# Nanobody replacements against an Lrp/AsnC family regulator

The target is an Lrp/AsnC family transcriptional regulator from Paracoccaceae.

Target sequence: MRCVFVQFRCTPGKTYEVASAIWDREVVSEMYSTSGEYDLMAKVYIPDEQDVGQFLNAALFDIPGISRTLTTMTFKTF

Starting nanobody binder, numbered sequentially along the chain: QVQLQESGGGLVQPGGSLRLSCAASGFPIEDRFSYWVRQAPEKGLEWVSTITRRNNREYYKDSVKGRFTVSRDNAKNTLYLQMNSLKPEDAAQYYCATADPRNGEDEYRGQGTQVTVSS

The predicted pose of the binder on its target:
Amino acid sequence: MRCVFVQFRCTPGKTYEVASAIWDREVVSEMYSTSGEYDLMAKVYIPDEQDVGQFLNAALFDIPGISRTLTTMTFKTF
Amino acid sequence: QVQLQESGGGLVQPGGSLRLSCAASGFPIEDRFSYWVRQAPEKGLEWVSTITRRNNREYYKDSVKGRFTVSRDNAKNTLYLQMNSLKPEDAAQYYCATADPRNGEDEYRGQGTQVTVSS
Repeated sequence: MRCVFVQFRCTPGKTYEVASAIWDREVVSEMYSTSGEYDLMAKVYIPDEQDVGQFLNAALFDIPGISRTLTTMTFKTF
Repeated sequence: QVQLQESGGGLVQPGGSLRLSCAASGFPIEDRFSYWVRQAPEKGLEWVSTITRRNNREYYKDSVKGRFTVSRDNAKNTLYLQMNSLKPEDAAQYYCATADPRNGEDEYRGQGTQVTVSS
């Protein structure tokens, strides 16, 4: 499996609702509230054979209340 | 001793149906993020379908959505793939795989079962 990190900017007042919805999708390993430009950071494991963009769109990005996302690909675990 | 064993492959006509099974031993399949991949001759591995651990959320490759159904029977410790309306492009070796969604490193994969769709 591949590991990616996804940051979510949420509509003001919706962060808890969005976080709950993300968690219920059961595709996130860890998730944290964060300061700065984004409100949430999630660690996601994805099958190596699957397109990352298609997976995230189907599993997470249709959730209401997400205004912006940033996906960070990883290459190696130390 | 951890093991995944696929079965249920075979020869089917276009439009036909098959149900693949993946029997798990040595661990509870309900604790695992589980998925099916396939490989056609001279092609790379292709993801087909995923079922999540406890909420049983199902995800499908677009080309199989509406025709294939992934499921799990926790009492039998078995993952299934019901394949309906089979097409020639579905012919492949099908593999089941599982992983722990929390770390992604405990991936197990079976040896596969062959699906042939012939006219």

All structures and outcomes here come from computation, not from experiment.

## Mutant 1

Can I order the binder with tyrosine 59 to leucine and proline 101 to leucine without losing binding?

Result: Yes, predicted binding holds about steady. Position 59 trades target Ala59 for Ala58, while Leu101 reaches target Met1, Pro47 and Phe55. Binder Thr52 loses its hydrogen bond to target Glu26, so gains and losses may cancel. The starting design stays.

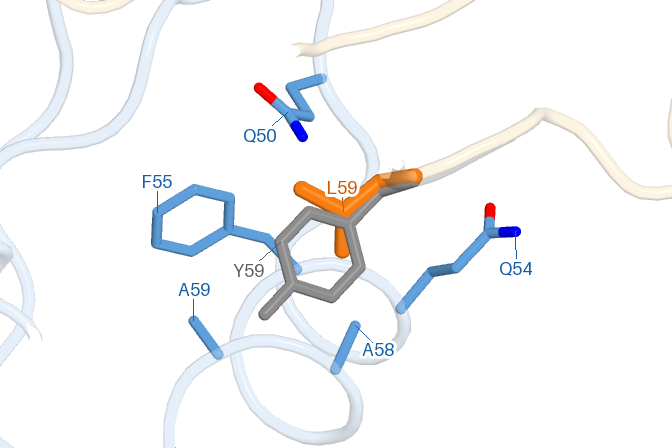
Tyrosine 59 to leucine near target Ala58 and Ala59, overlaid on the new pose, with the old side chain gray, the new orange and the target blue. Each close-up shows one of several predicted models, with close polar atoms joined by dashes; the text counts only contacts that most of the models share.

## Mutant 2

Does tyrosine 35 to histidine, with glutamate 107 to leucine, hurt or help the binder?

Result: It hurts predicted binding greatly. Tyr35 originally rests against target Pro47, and Glu107 grazes target Met1. The mutant cannot be placed reliably, so its contacts are unknown.

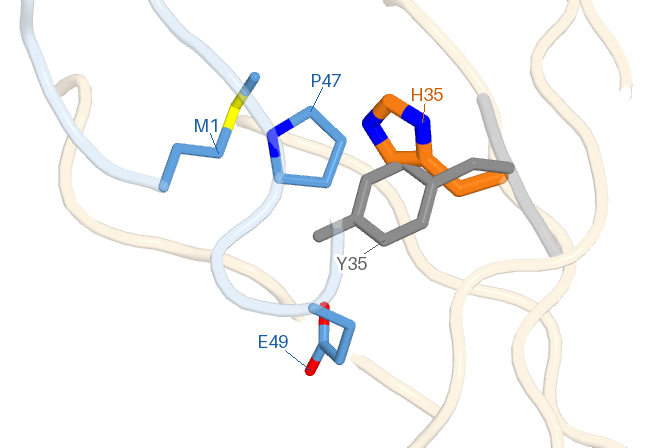
Tyrosine 35 to histidine, laid onto the earlier pose near target Pro47 and Glu49.

## Mutant 3

Should a binder with phenylalanine 33 to asparagine and tyrosine 59 to glutamate bind worse than the best design so far?

Result: Yes, it is predicted to bind worse. The original rings cover target Met1, Pro47 and Ala59. Polar replacements may suit these nonpolar surfaces poorly, though no dependable pose confirms this.

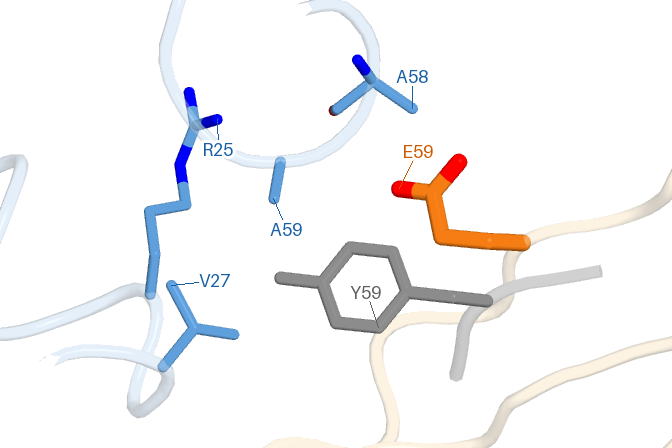
Tyrosine 59 to glutamate near target Ala58 and Ala59.

## Mutant 4

Do tyrosine 59 to alanine, alanine 99 to proline and glutamate 107 to tyrosine affect how the binder binds?

Result: They seem to: predicted binding weakens sharply. The ring that meets target Ala59 is gone, and proline may distort the binder's CDR3 loop beside target Met1. The pose is too uncertain to tell.

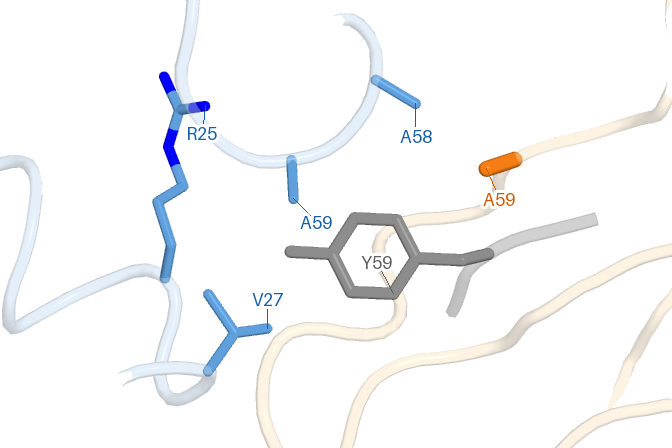
Tyrosine 59 to alanine near target Ala58 and Ala59.

## Mutant 5

Is binding lost with the binder replacements phenylalanine 33 to tyrosine, arginine 57 to tyrosine and proline 101 to isoleucine?

Result: No, predicted binding improves. Tyr57 lies against target Asp24 and Arg25, probably relieving the repulsion between two arginines. Ile101 meets target Val27 and Tyr45, adding nonpolar contact where proline offers little, and Tyr33 keeps the contact with target Pro47. No replacement can be credited alone, and all three carry forward.

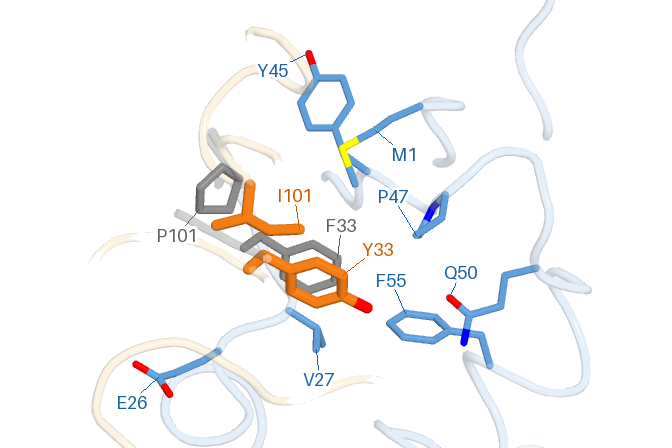
Phenylalanine 33 to tyrosine and proline 101 to isoleucine near target Val27, Tyr45 and Pro47.

## Mutant 6

Should I expect proline 28 to threonine, asparagine 55 to threonine and asparagine 103 to arginine in the binder to leave binding intact, or change it?

Result: They leave predicted binding about the same. Thr55 adds a hydrogen bond to target Glu26 but lacks asparagine's bond to the target Asp24 backbone. Position 28 makes no lasting contact, and 103 stays peripheral. The mutant is not kept.

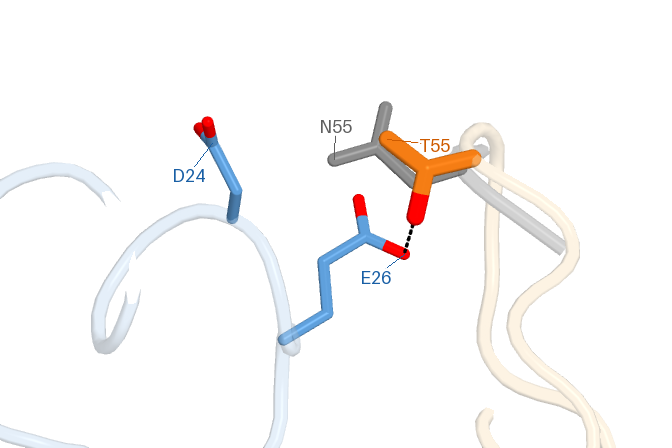
Asparagine 55 to threonine near target Asp24 and Glu26.

## Mutant 7

Can I order the binder with threonine 52 to asparagine and arginine 102 to asparagine without risking binding?

Result: No, binding is expected to drop. Position 52 exchanges its hydrogen bond and packing with target Glu26 for a bond to the target Arg25 backbone. Asn102 loses the backbone hydrogen bond to target Ser29. Either loss could be responsible.

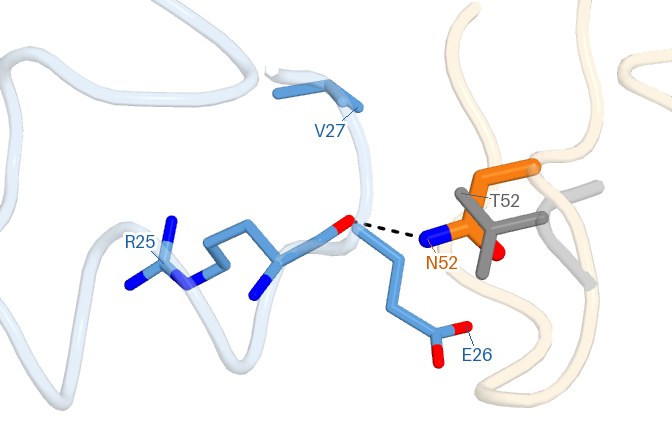
Threonine 52 to asparagine near target Arg25 and Glu26.

## Mutant 8

Do arginine 53 to glycine, asparagine 55 to threonine and asparagine 103 to arginine hurt or help the binder?

Result: They help predicted binding, and all carry forward. Thr55 keeps asparagine's hydrogen bonds to target Asp24 and Glu26 and adds another to Glu26, while binder Tyr35 gains one to target Glu49. Gly53 and Arg103 only brush the target. Mutant 6 shares two of these replacements without a gain, which hints that glycine helps, perhaps by letting the CDR2 loop settle.

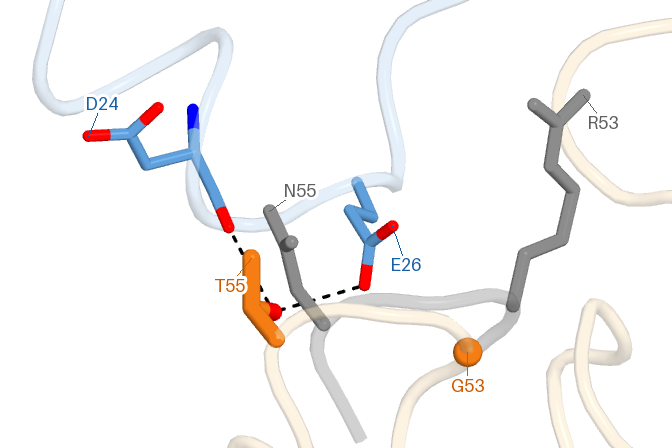
Asparagine 55 to threonine and arginine 53 to glycine near target Asp24 and Glu26.

## Mutant 9

Should a binder with arginine 54 to tyrosine and arginine 103 to glutamate bind worse than the best design so far?

Result: Yes, its modelled binding is weaker. Tyr54 keeps the backbone bond to target Glu26 and Glu103 remains peripheral, but binder Tyr33 and Ile101 lose some packing. Giving up positive charge near an acidic patch may also matter.

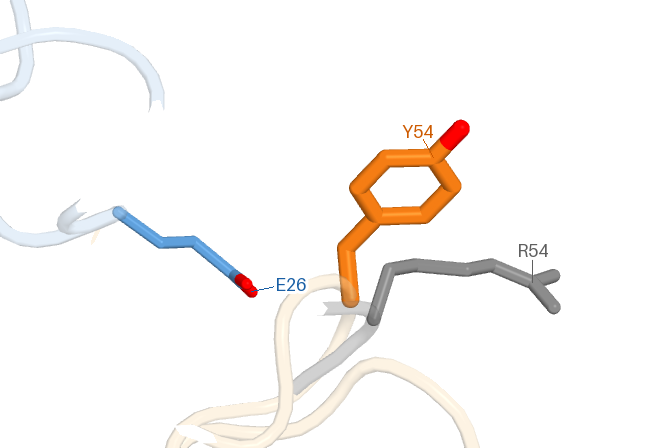
Arginine 54 to tyrosine beside target Glu26.

## Mutant 10

Do tyrosine 35 to arginine, glycine 53 to glutamate and arginine 102 to aspartate affect how the binder binds?

Result: They seem to: computed binding is far weaker. No reliable pose emerges. The replacements remove Tyr35, which engages target Pro47 and Glu49, and Arg102, which engages target Trp23, Val28 and Ser29. The new acids may also repel target Glu26.

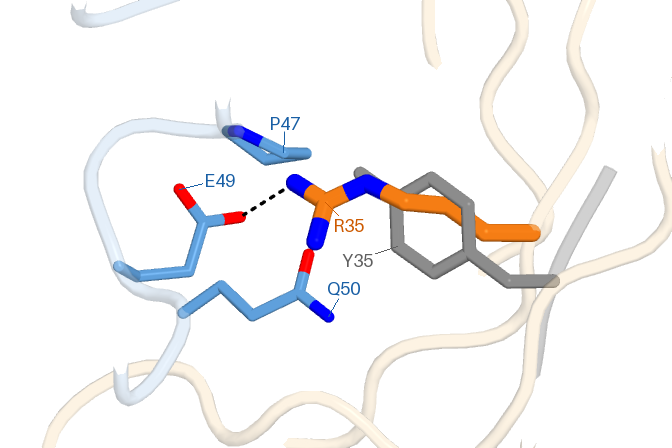
Tyrosine 35 to arginine near target Pro47 and Glu49.

## Mutant 11

Is binding lost with threonine 52 to isoleucine, tyrosine 59 to valine and glycine 104 to glutamine in the binder?

Result: Yes, predicted binding declines steeply. Ile52 touches target Val27 and Phe55 but has no hydroxyl for target Glu26. Val59 reaches target Ala58 but no longer Ala59. Gln104 adds contact with target Met1 and Tyr45, apparently too little to compensate.

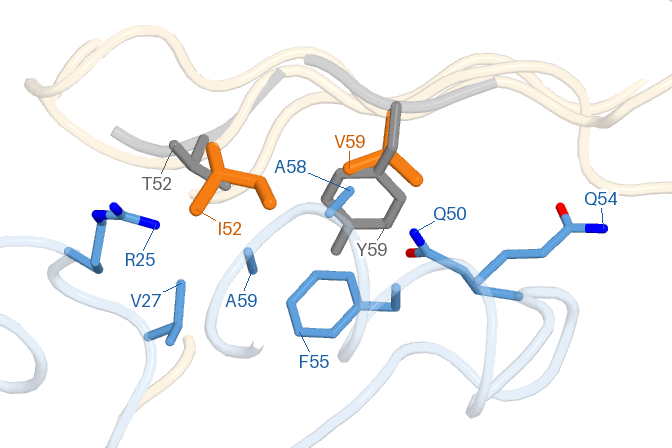
Tyrosine 59 to valine and threonine 52 to isoleucine, overlaid on the new pose near target Val27, Phe55 and Ala58.

## Mutant 12

Should I expect tyrosine 33 to tryptophan, arginine 102 to asparagine and arginine 103 to serine in the binder to preserve binding, or change it?

Result: They change predicted binding for the worse. Trp33 still covers target Pro47 and Phe55 but loses tyrosine's hydrogen bond to target Gln50. Asn102 gives up arginine's hold on target Trp23, Val28 and Ser29. New bonds from Trp33 and Ser103 seem not to offset this.

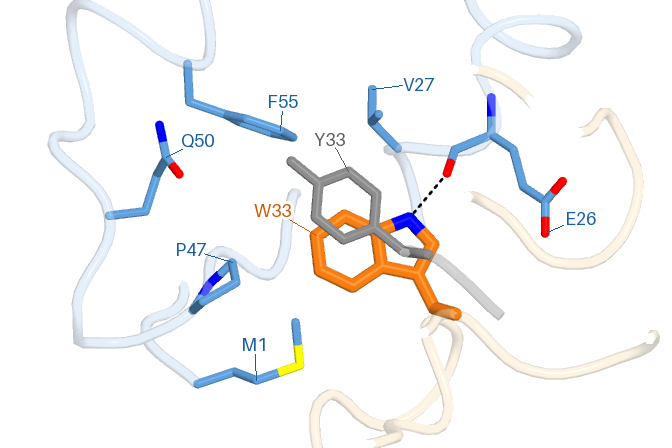
Tyrosine 33 to tryptophan near target Pro47, Gln50 and Phe55.

## Mutant 13

Can I order the binder with threonine 55 to proline and arginine 102 to glutamate without losing binding?

Result: No, binding is predicted to fall. Proline, which has neither a hydroxyl nor a backbone NH, loses threonine's bonds to target Asp24 and Glu26. Glu102 retains only the backbone bond to target Ser29, and its charge probably suits this acidic region poorly.

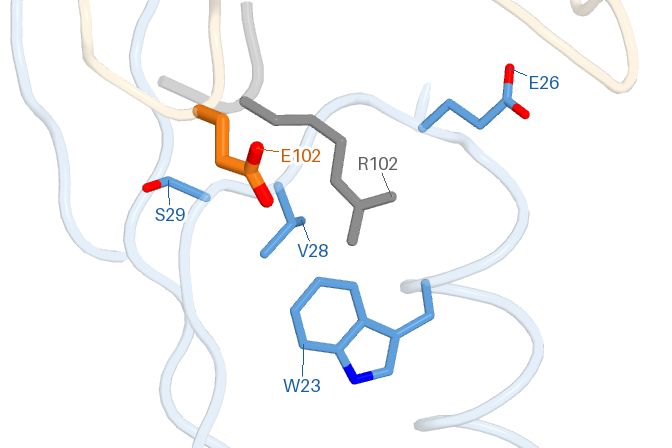
Arginine 102 to glutamate near target Trp23, Glu26 and Ser29.

## Mutant 14

Do isoleucine 29 to leucine and tyrosine 59 to phenylalanine hurt or help the binder?

Result: They help predicted binding, and both carry forward. Phe59 covers target Ala58 and Ala59 just as tyrosine does, and binder position 29 makes no lasting contact either way. The contacts do not explain the gain.

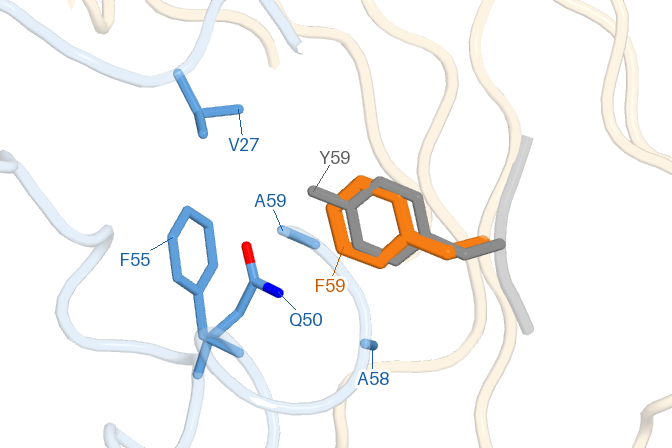
Tyrosine 59 to phenylalanine near target Ala58 and Ala59.

## Mutant 15

Should a binder with glycine 53 to arginine, glutamate 58 to threonine and phenylalanine 59 to tyrosine bind worse than the best design so far?

Result: Yes, weaker binding is predicted. Arg53 loses glycine's backbone bond to target Glu26, although Tyr59 adds a bond to the target Arg25 backbone. Binder position 58 stays out of regular contact. This fits a preference for Gly53 or Phe59 without separating them.

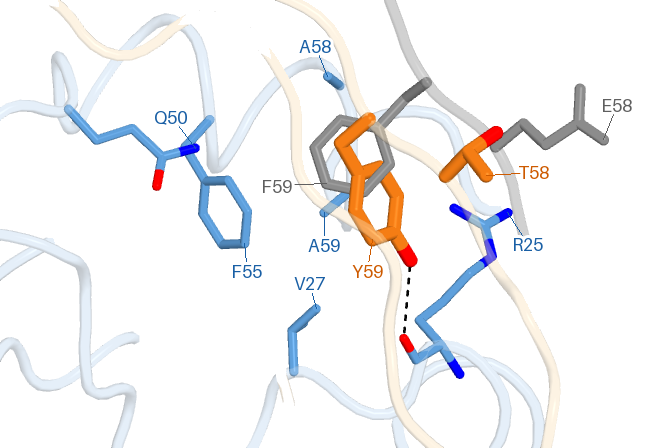
Phenylalanine 59 to tyrosine and glutamate 58 to threonine, with target Arg25, Ala58 and Ala59.

## Mutant 16

Do arginine 54 to histidine and arginine 102 to tyrosine affect how the binder binds?

Result: They seem to: modelled binding weakens. His54 adds a hydrogen bond to target Glu26, but Tyr102 loses contact with target Trp23, Glu26 and Val28. A rigid ring may be unable to follow the path of the flexible arginine.

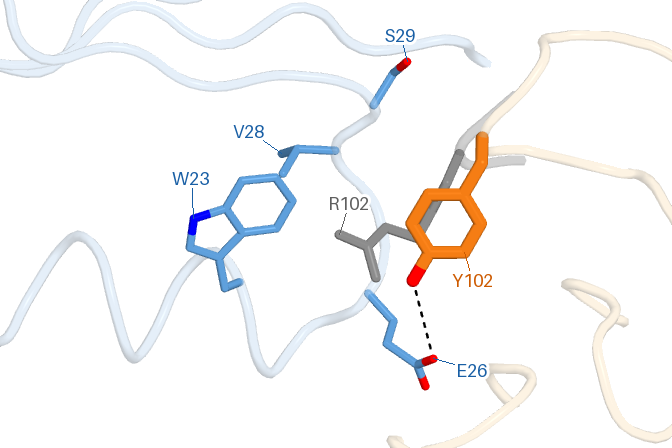
Arginine 102 to tyrosine near target Trp23, Glu26 and Val28.

## Mutant 17

Is binding lost with threonine 50 to tyrosine, threonine 55 to tyrosine and arginine 102 to glutamine in the binder?

Result: Yes, predicted binding falls greatly. Tyr50 newly reaches target Ala59, but Tyr55 loses threonine's side-chain bonds to target Asp24 and Glu26. Gln102 keeps arginine's hydrogen bonds while losing its charge and its contact with target Trp23. Either set of losses may contribute.

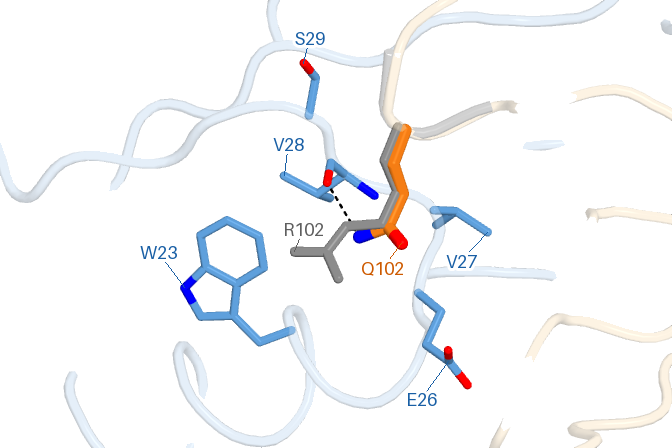
Arginine 102 to glutamine near target Trp23, Val28 and Ser29.

## Mutant 18

Should I expect tyrosine 57 to glutamine and arginine 103 to glycine in the binder to leave binding intact, or change it?

Result: They change predicted binding much for the worse. Tyr57 hydrogen-bonds to target Arg25 and Asp62, whereas Gln57 turns to target Ala58 and Ala59. Position 103 still just grazes target Tyr45, although glycine could loosen the loop.

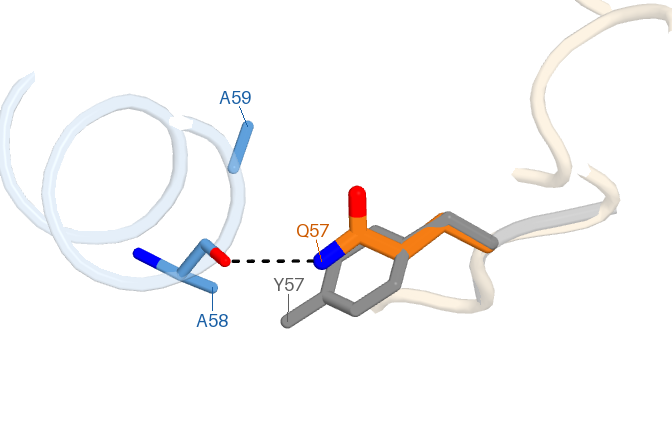
Tyrosine 57 to glutamine, overlaid on the new pose near target Ala58 and Ala59.

## Mutant 19

Can I order the binder with tyrosine 35 to aspartate, tyrosine 57 to glutamine and arginine 103 to tyrosine without risking binding?

Result: No, a large drop is predicted. The pose shifts, and Asp35 loses the hydrogen bond to target Glu49, which may repel it. Gln57 again lacks the bonds to target Arg25 and Asp62, while Tyr103 makes no lasting contact.

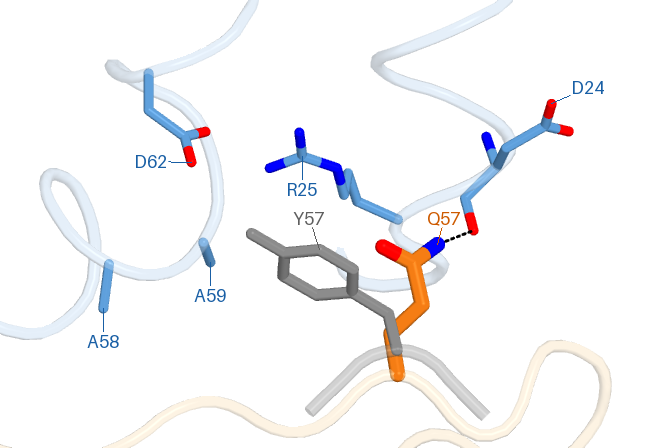
Tyrosine 57 to glutamine near target Asp24, Arg25 and Asp62.

## What this target wants from a binder

The best design overall is mutant 14, predicted to bind far better than the start, with a confidently modelled interface. It carries Leu29, Tyr33, Gly53, Thr55, Tyr57, Phe59, Ile101 and Arg103.

Final sequence: QVQLQESGGGLVQPGGSLRLSCAASGFPLEDRYSYWVRQAPEKGLEWVSTITGRTNYEFYKDSVKGRFTVSRDNAKNTLYLQMNSLKPEDAAQYYCATADIRRGEDEYRGQGTQVTVSS

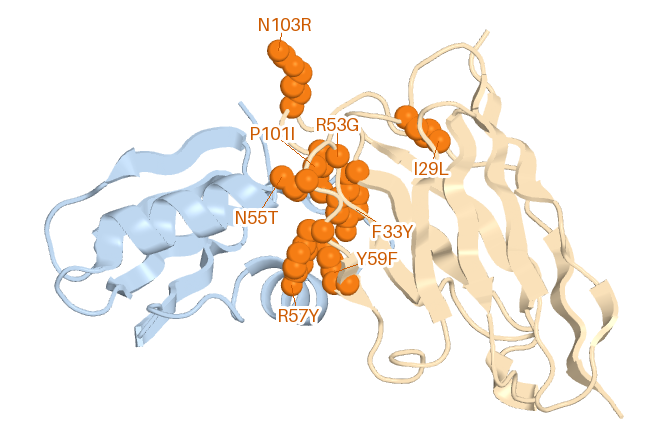
The final complex, with the target pale blue, the binder pale orange and side chains that differ from the start as orange spheres.

Because every mutant combines replacements, preferences at single positions are inferences. Around target Asp24, Arg25 and Glu26, the predictions favor small, hydrogen-bonding binder residues in Thr52, Gly53 and Thr55, together with Arg54 and an uncharged Tyr57 facing the target's arginine. They also favor a long, positive Arg102 reaching target Trp23, Glu26, Val28 and Ser29.

Over target Val27, Tyr45, Pro47, Phe55, Ala58 and Ala59, they favor aromatic or nonpolar cover from binder Tyr33, Tyr35, Trp47, Phe59 and Ile101. The two tyrosines also hydrogen-bond to target Gln50 and Glu49, respectively, and binder Arg109 forms a salt bridge with that glutamate.

In the binder, the predictions argue against replacing Tyr35, Thr52, Tyr57 or Arg102, putting proline or tyrosine at 55, making 59 small or acidic, and adding negative charge near target Glu26 or Glu49.